Interviewer: The target is a chemotaxis protein from Synechococcales, possibly just one domain of it: MPEPISFRISRSTEGLAETLATLSHRLVKLEQRLAAMELQLQHEISPHPQELASLQTVEALLADCRSLLAQPAAETPEVVWEDWSQTETPEQS

The starting design is an 86-residue minibinder: SLSAEEYAGLSPEEQAAEDAAERATRKNLRLVKHNLKFFMRKKAIVSRLINRLLAAVSKGSPKDKQILAYKAEKLSIVGQAIRALN

Computed backbone of the complex, before any changes:
């Protein structure tokens, strides 16, 4: 005997809201760290004269971040106009 | 959701449970909309910031790249970036 649809919808929407909040919190933390990094780059007084390998590490780290943030979707979700009317549970996030 | 006929056939206790589930769903949908808007805005801001940092690294002198590498290690940005997107 299946659960009533109202319970499944309520549970699914609660989970989605929670997931979005968790992801947003992680983005806020990342934003804070990147902004601090940008500010320090502009005002750094004592550079660390360490290894050239560090340069490749930074580029790789930033490229990974960009890929993770941009890969699944564009900045504007242009083609989502009918998904909500046809599906019982959203799968877009 | 239930049809009007299905709802009318429920006991008062069952109707109250359905009403509560409906209110919870509406509340959760409003929260989803709010959180999605906030998430999309932050994603765009972070993406632009990453692009600015990549441009600074590519354009900058070896000194600028070394500074950025040092801060990335100190701030553990790899771990935070992975956690932010997992």
């Amino acid at each position: 005997m299946p659960e009533p649809i109202s319970f499944r919808i309520s549970r699914s929407t609660e989970g989605l809201a929670e997931t979005l909040a968790t992801l947003s919190h992680r983005l806020v933390k990342l934003e804070q760290r990147l902004a601090a990094m940008e500010l320090q780059l502009q005002h750094e007084i004592s550079p660390h004269p360490q290894e050239l390998a560090s340069l490749q590490t930074v580029e790789a780290l930033l490229a990974d971040c960009r890929s993770l943030l941009a890969q699944p979707a564009a900045e504007t979700p242009e083609v989502v106009w009918e998904d909500w009317s046809q599906t019982e549970t959203p799968e877009q996030s | 959701s239930l049809s009007a006929e299905e709802y009318a056939g429920l006991s008062p206790e069952e109707q109250a449970a359905e009403d509560a589930a409906e209110r919870a769903t509406r509340k959760n949908l409003r929260l989803v909309k709010h959180n999605l808007k906030f998430f999309m805005r932050k994603k765009a801001i972070v993406s632009r910031l990453i692009n600015r940092l990549l441009a600074a690294v590519s354009k900058g002198s070896p000194k600028d790249k070394q500074i950025l590498a040092y801060k990335a290690e100190k701030l553990s940005i790899v771990g935070q970036a992975i956690r932010a997107l997992n």

Where do they meet?

Designer: Every structure and outcome here is a computational prediction, not an assay result. The binder's second helix runs along a target helix, from polar S6, S10 and T13, over a hydrophobic stripe including L20, L23, L27 and L34, to E38. Its third helix meets target M37 and L41. Both also touch residues farther along the target chain.

Interviewer: Round one is F39W with K71W. Binder F39 rests on target L20, L23 and L27, and binder K71 on target M37 and Q40. Is the predicted binding stronger or weaker?

Designer: Far weaker than the start, with no reliable bound arrangement. Tryptophan may be too bulky at either site, but the swaps can't be separated.

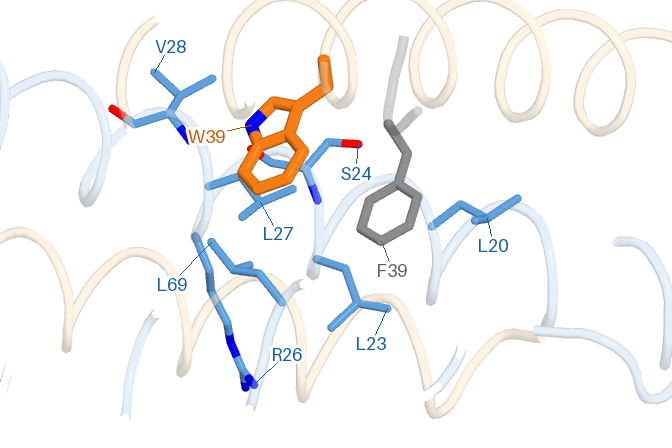
F39W is laid onto the earlier pose near target L20, L23 and L27, with the old side chain gray, the new one orange and target residues blue. Dashes in these pictures mark polar contacts in a single prediction; some don't hold up in repeat predictions, and the text doesn't count them.

Interviewer: Round two is N35Y with V78K. Binder N35 hydrogen-bonds to the backbone of target A17 and touches L20; binder V78 has no regular partner. Keep or toss?

Designer: Toss; predicted binding worsens sharply, and the binder's placement becomes uncertain. Tyrosine may be unable to reproduce the small amide's backbone bond, though V78K could contribute.

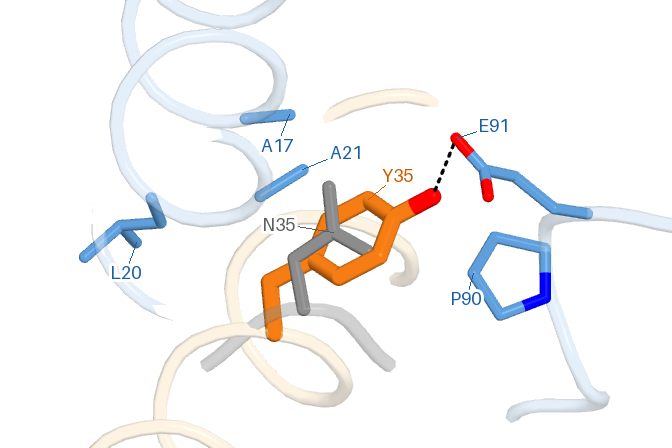
N35Y is shown with target A17, L20 and A21.

Interviewer: Round three is I45F with L68I. Binder I45 touches target E31, and binder L68 touches target M37 and V58. Describe the change in predicted affinity.

Designer: It falls. Binder F45 still meets target E31, but binder I68 loses its partners. The binder shifts, and its V46 and I50 shed some contacts too, so lost packing is a plausible cause.

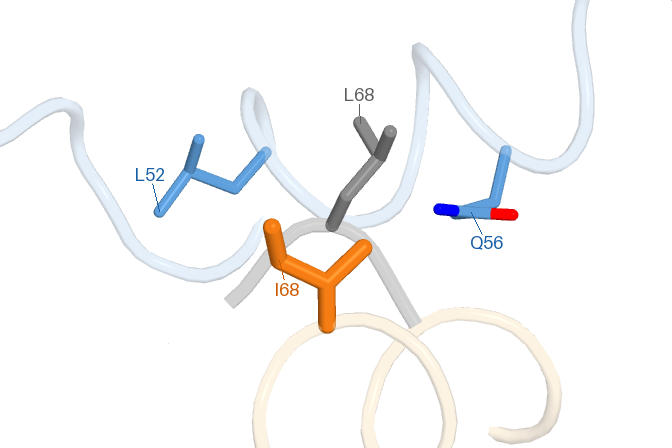
L68I is shown near target L52 and Q56, with the old binder laid onto the new pose.

Interviewer: Round four is N28R with Q66N. Binder N28 hydrogen-bonds to target S10's backbone and touches T13 and E14; binder Q66 grazes target H48 and L55. True or false: the variant is predicted to bind less well than the start.

Designer: True, far less well, and no dependable pose emerges. Arginine may fit that polar patch poorly, but its effect isn't isolated.

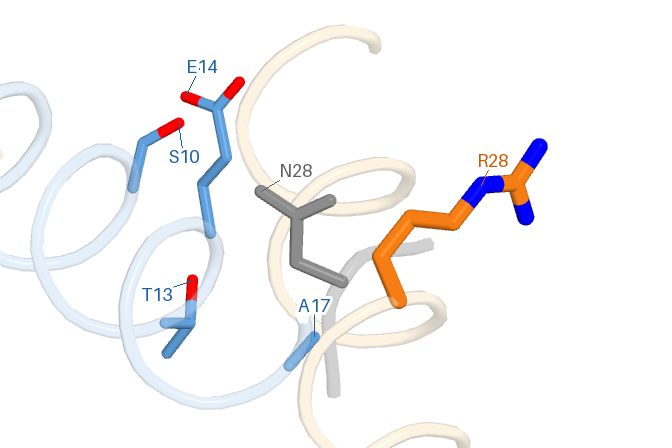
N28R is overlaid on the earlier pose beside target S10, T13 and E14.

Interviewer: Round five pairs N35M, replacing the amide bonded to target A17, with A81Y, at a position without lasting contact. What is the net effect?

Designer: A large net loss in predicted binding, with the complex unresolved. Both N35 replacements remove the amide, suggesting that it matters, though neither comes alone.

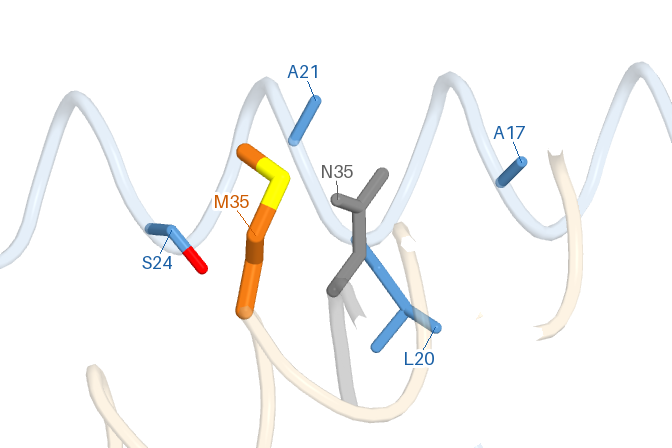
N35M is placed on the earlier pose near target A17 and L20.

Interviewer: Round six is V32I with S76D. Binder V32 sits against target L16 and A17; binder S76 has no steady partner. What does this do to affinity?

Designer: It raises predicted affinity, and both swaps enter the best design so far. Binder I32 additionally reaches target T13 and L20, while binder D76 stays unengaged. The pose shifts, bringing binder L85 onto target L16 and dropping some other contacts. Isoleucine's extra carbon may fill the space better, though the gain belongs to the pair.

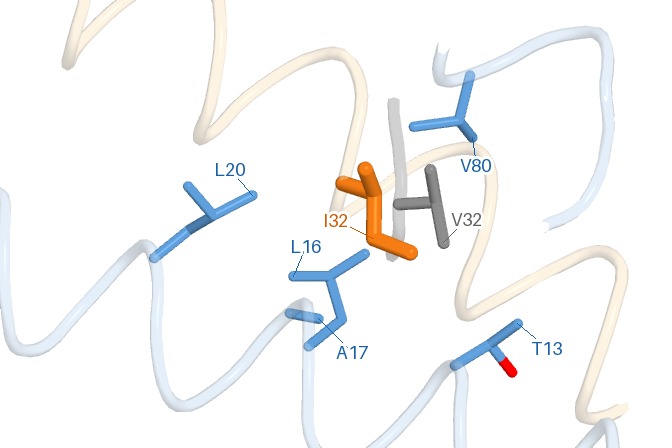
V32I is shown among target T13, L16, A17 and L20, with the old binder laid onto the new pose.

Interviewer: Round seven is L54Y with L75V. Binder L54 now lacks a stable contact, and binder L75 touches target L62. Stronger or weaker than the best design so far?

Designer: Weaker, by prediction. Neither new residue engages the target. The binder moves, its K63 gaining a salt bridge to target E44 while its L85 leaves target L16. These contacts don't clearly explain the decline.

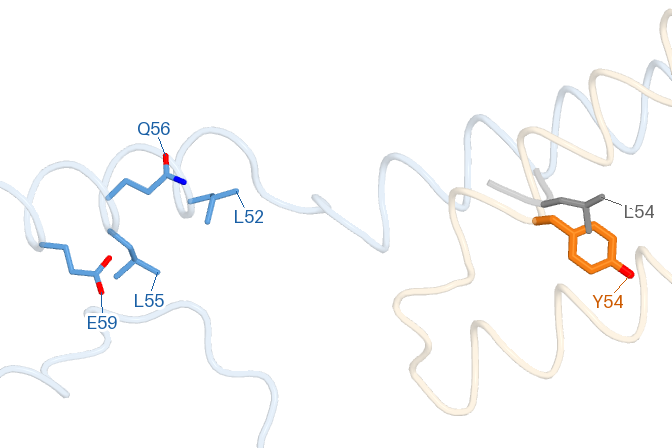
L54Y is shown with target L55, Q56 and E59.

Interviewer: Round eight is I45H with N86W. Binder I45 leans on target E31, while the binder's terminal N86 has no fixed partner. Keep or toss?

Designer: Either, since predicted binding is about the same; the swaps aren't carried forward. Binder H45 hydrogen-bonds to target E31 and binder W86 meets target L16, but the pose shifts and binder L85 loses target L16 and L69. The changes may cancel.

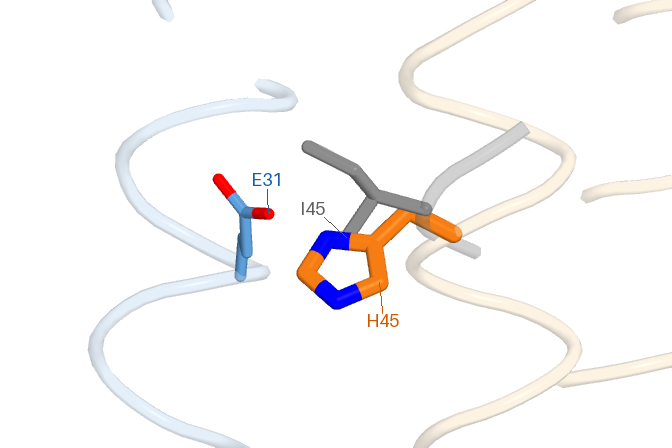
I45H is shown beside target E31, with the old binder laid onto the new pose.

Interviewer: Round nine is N28D with M40Q. Binder N28 now hydrogen-bonds to target T13 and the S10 backbone, and touches E14; binder M40 has no persistent contact. How does predicted affinity change?

Designer: It falls steeply, leaving no trustworthy pose. Aspartate lacks asparagine's hydrogen-bond donor and could repel target E14, though M40Q may share the blame.

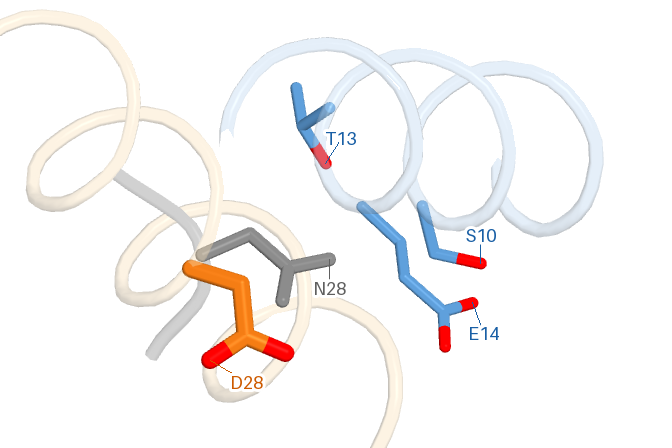
N28D is overlaid on the earlier pose near target S10, T13 and E14.

Interviewer: Round ten is F39R with G79V. Binder F39 lies on target L23 and L27; binder G79 is unengaged. True or false: predicted binding falls short of the best design so far.

Designer: True, by a wide margin, and placement is uncertain. Burying a charge among leucines is probably costly. Together with F39W, this hints that both size and hydrophobicity matter here, although each has a companion swap.

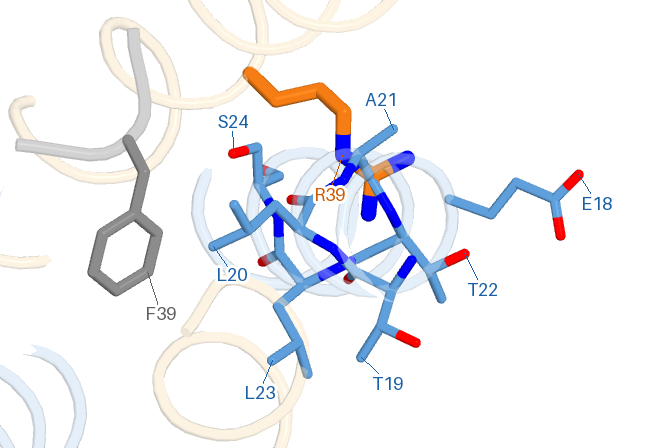
F39R is placed on the earlier pose near target L20, L23 and S24.

Interviewer: Round eleven is K43W with L75I. Binder K43 just brushes target L27, and binder L75 touches target L62. What is the net effect?

Designer: Essentially none on predicted binding, so neither stays. Binder W43 settles against target L27, binder I75 disengages, and a shift moves binder L85 onto target L20 and off L69. This looks like an even trade.

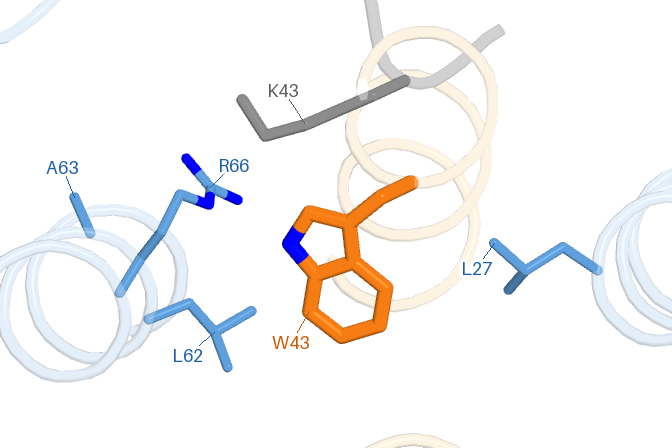
K43W is shown with target L27, L62 and R66.

Interviewer: Round twelve is P62A with K65R, both in the binder's third helix and currently without steady target contacts. What do they do to affinity?

Designer: Nothing meaningful; predicted affinity holds, and neither is retained. The new residues find no partners either, which probably explains it.

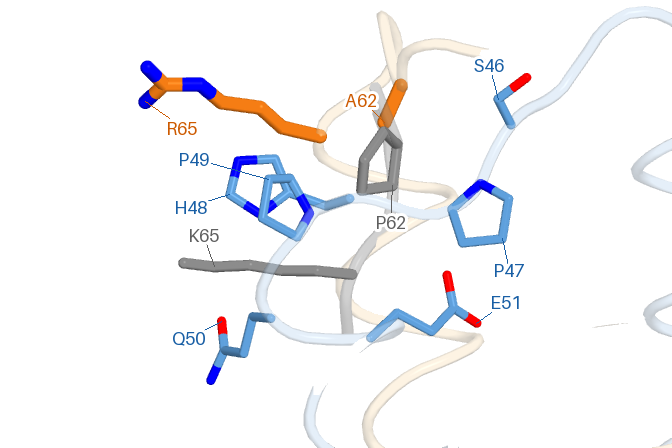
P62A and K65R are shown with target residues S46 through E51.

Interviewer: Round thirteen is A4R in the binder's first helix with K74F in its third. Neither old residue consistently touches the target. A stronger binder or a weaker one?

Designer: A far stronger one in the prediction, so both swaps join the best design so far. Binder F74 lies against target L27, while binder R4 finds no partner. As the pose shifts, binder K63 gains target L41 and a salt bridge to E44, binder Q66 gains target M37, and binder L85 leaves target L69. A ring on the leucine stripe may help seat the third helix, but K74F is never tried alone.

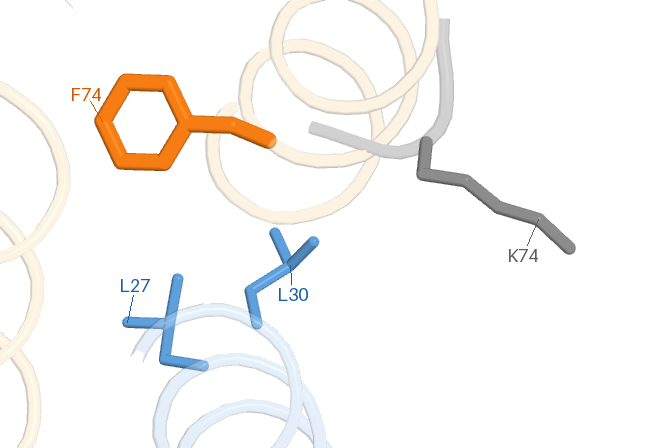
K74F is shown beside target L27 and L30, with the old binder laid onto the new pose.

Interviewer: Round fourteen is S58P with Q80E. Binder S58 is an unengaged loop residue, and binder Q80 touches target L23. Keep or toss?

Designer: Either; predicted binding hardly moves, and the design stays as it was. Binder E80 keeps that contact and forms a salt bridge with target R26, but binder E73 and D76 lose theirs. The arginine seems merely to change partners.

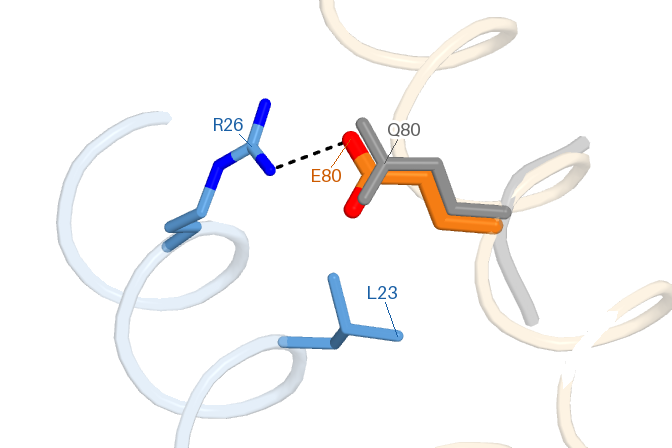
Q80E is shown with target L23 and R26.

Interviewer: Round fifteen is Y70L with D76W. Binder Y70 covers target L30, R33, L34 and M37; binder D76 pairs with target R26. Describe the change in predicted affinity.

Designer: It holds steady, and neither swap is adopted. Binder L70 retains only target L30 and L34, binder W76 lies against target R26 without a salt bridge, and binder V46 loses target L27. Tryptophan's broad surface may offset the losses.

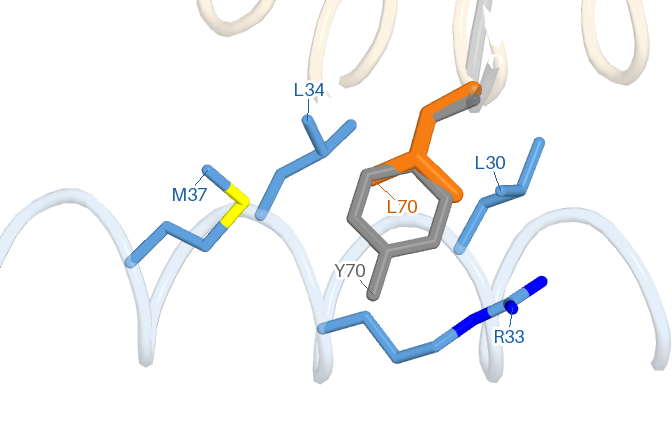
Y70L is shown among target L30, R33, L34 and M37.

Interviewer: Round sixteen is E18D with K42E. Binder E18 hydrogen-bonds to target S6; binder K42 touches target L27 and V28 and forms a salt bridge with E31. True or false: predicted binding is poorer.

Designer: False; it's predicted to bind about as well, though the swaps aren't kept. Binder D18 preserves the hydrogen bond, and binder E42 preserves the packing despite a like charge near target E31. That salt bridge appears dispensable.

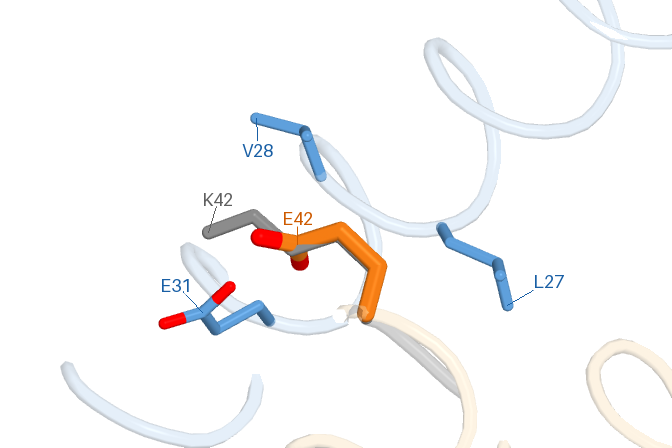
K42E is shown with target L27, V28 and E31.

Interviewer: Round seventeen is N28Y with E73Y. Binder N28 hydrogen-bonds to target S10 and T13; binder E73 has salt bridges to target R26 and R33. What is the net effect?

Designer: No appreciable effect is predicted, so the design is unchanged. Binder Y28 rests on target T13 and E14 without those bonds, and binder Y73 trades its bridges for target L30. Packing elsewhere mostly grows, while binder D76 loses target R26. Packing may compensate, or this improved design may be more forgiving than those given N28R and N28D.

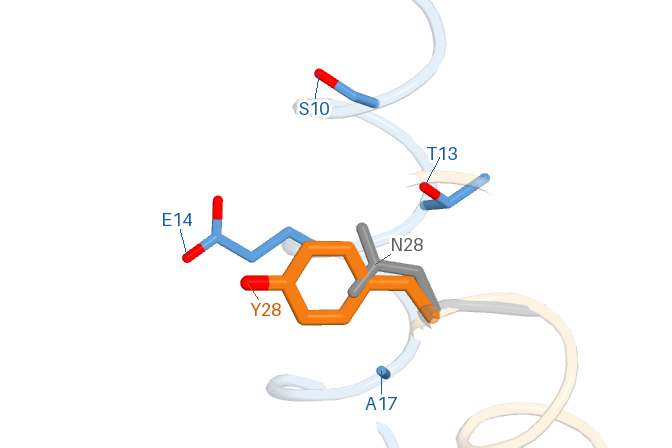
N28Y is shown with target S10, T13 and E14.

Interviewer: Round eighteen is A24M with Y70F. Binder A24 skims target S10, and binder Y70 spans target L30, R33, L34 and M37. What happens to affinity?

Designer: Predicted affinity stays level, and neither swap carries forward. Binder M24 reaches target S10 more fully, binder F70 keeps all the ring's partners, and binder E73 loses target R26. The tyrosine hydroxyl seems unnecessary.

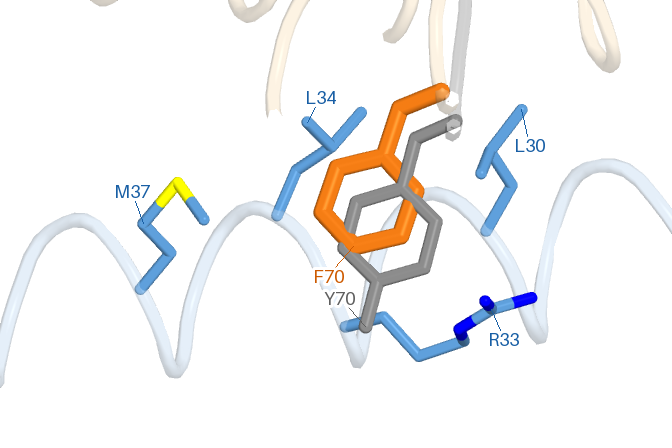
Y70F is shown against target L30, R33, L34 and M37.

Interviewer: Round nineteen is V46I with I67V. Binder V46 touches target L27, L30 and E31; binder I67 touches target M37. Stronger or weaker?

Designer: Neither; predicted binding is equivalent, and the swaps are set aside. Binder I46 keeps target L27 and E31, binder F74 picks up target L30, and binder V67 still meets target M37. Neighbouring side chains apparently absorb these small size changes.

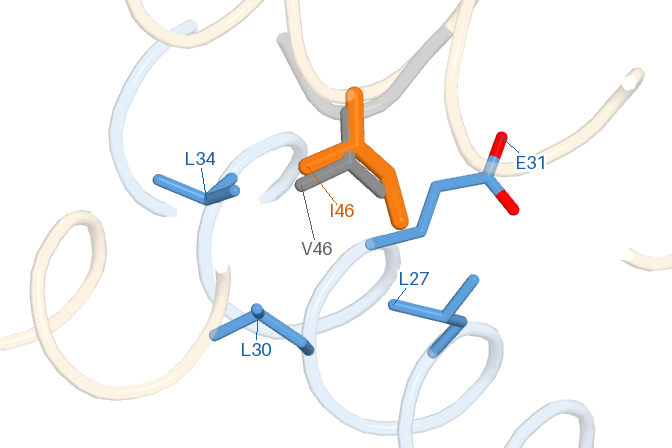
V46I is shown with target L27, L30 and E31.

Interviewer: Which design is best overall?

Designer: The one from round thirteen, carrying A4R, V32I, K74F and S76D. It has a confidently modelled interface and is predicted to bind far better than the start: SLSREEYAGLSPEEQAAEDAAERATRKNLRLIKHNLKFFMRKKAIVSRLINRLLAAVSKGSPKDKQILAYKAEFLDIVGQAIRALN

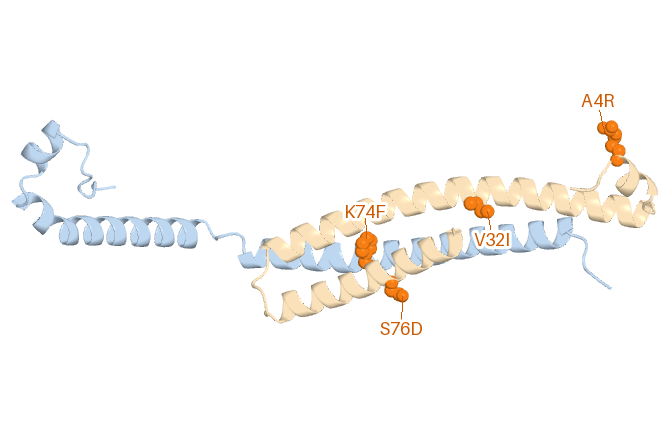
The final complex shows the target in pale blue and the binder in pale orange, with side chains that differ from the start as orange spheres.

Interviewer: What does this target want from a binder?

Designer: The predictions favor two helices covering its hydrophobic stripe. On the binder's second helix, that means isoleucine at 32 against target L16 and A17, phenylalanine at 39 against target L23 and L27, and aliphatic side chains at 36, 46, 49, 50 and 53. On the third, they favor phenylalanine at 74 against target L27, supported by hydrophobic residues at 67, 70 and 77. Both gains involve added hydrophobic contact, although paired swaps leave individual credit uncertain.

Among polar contacts, the predictions favor keeping binder N35 against the backbone of target A17. Binder position 28 accepts asparagine or, in the final design, tyrosine. Salt bridges to target R26, E31 and R33 appear negotiable.

The swaps to avoid are those accompanying the large predicted losses, especially tryptophan or arginine at binder position 39, tyrosine or methionine at 35, and arginine or aspartate at 28.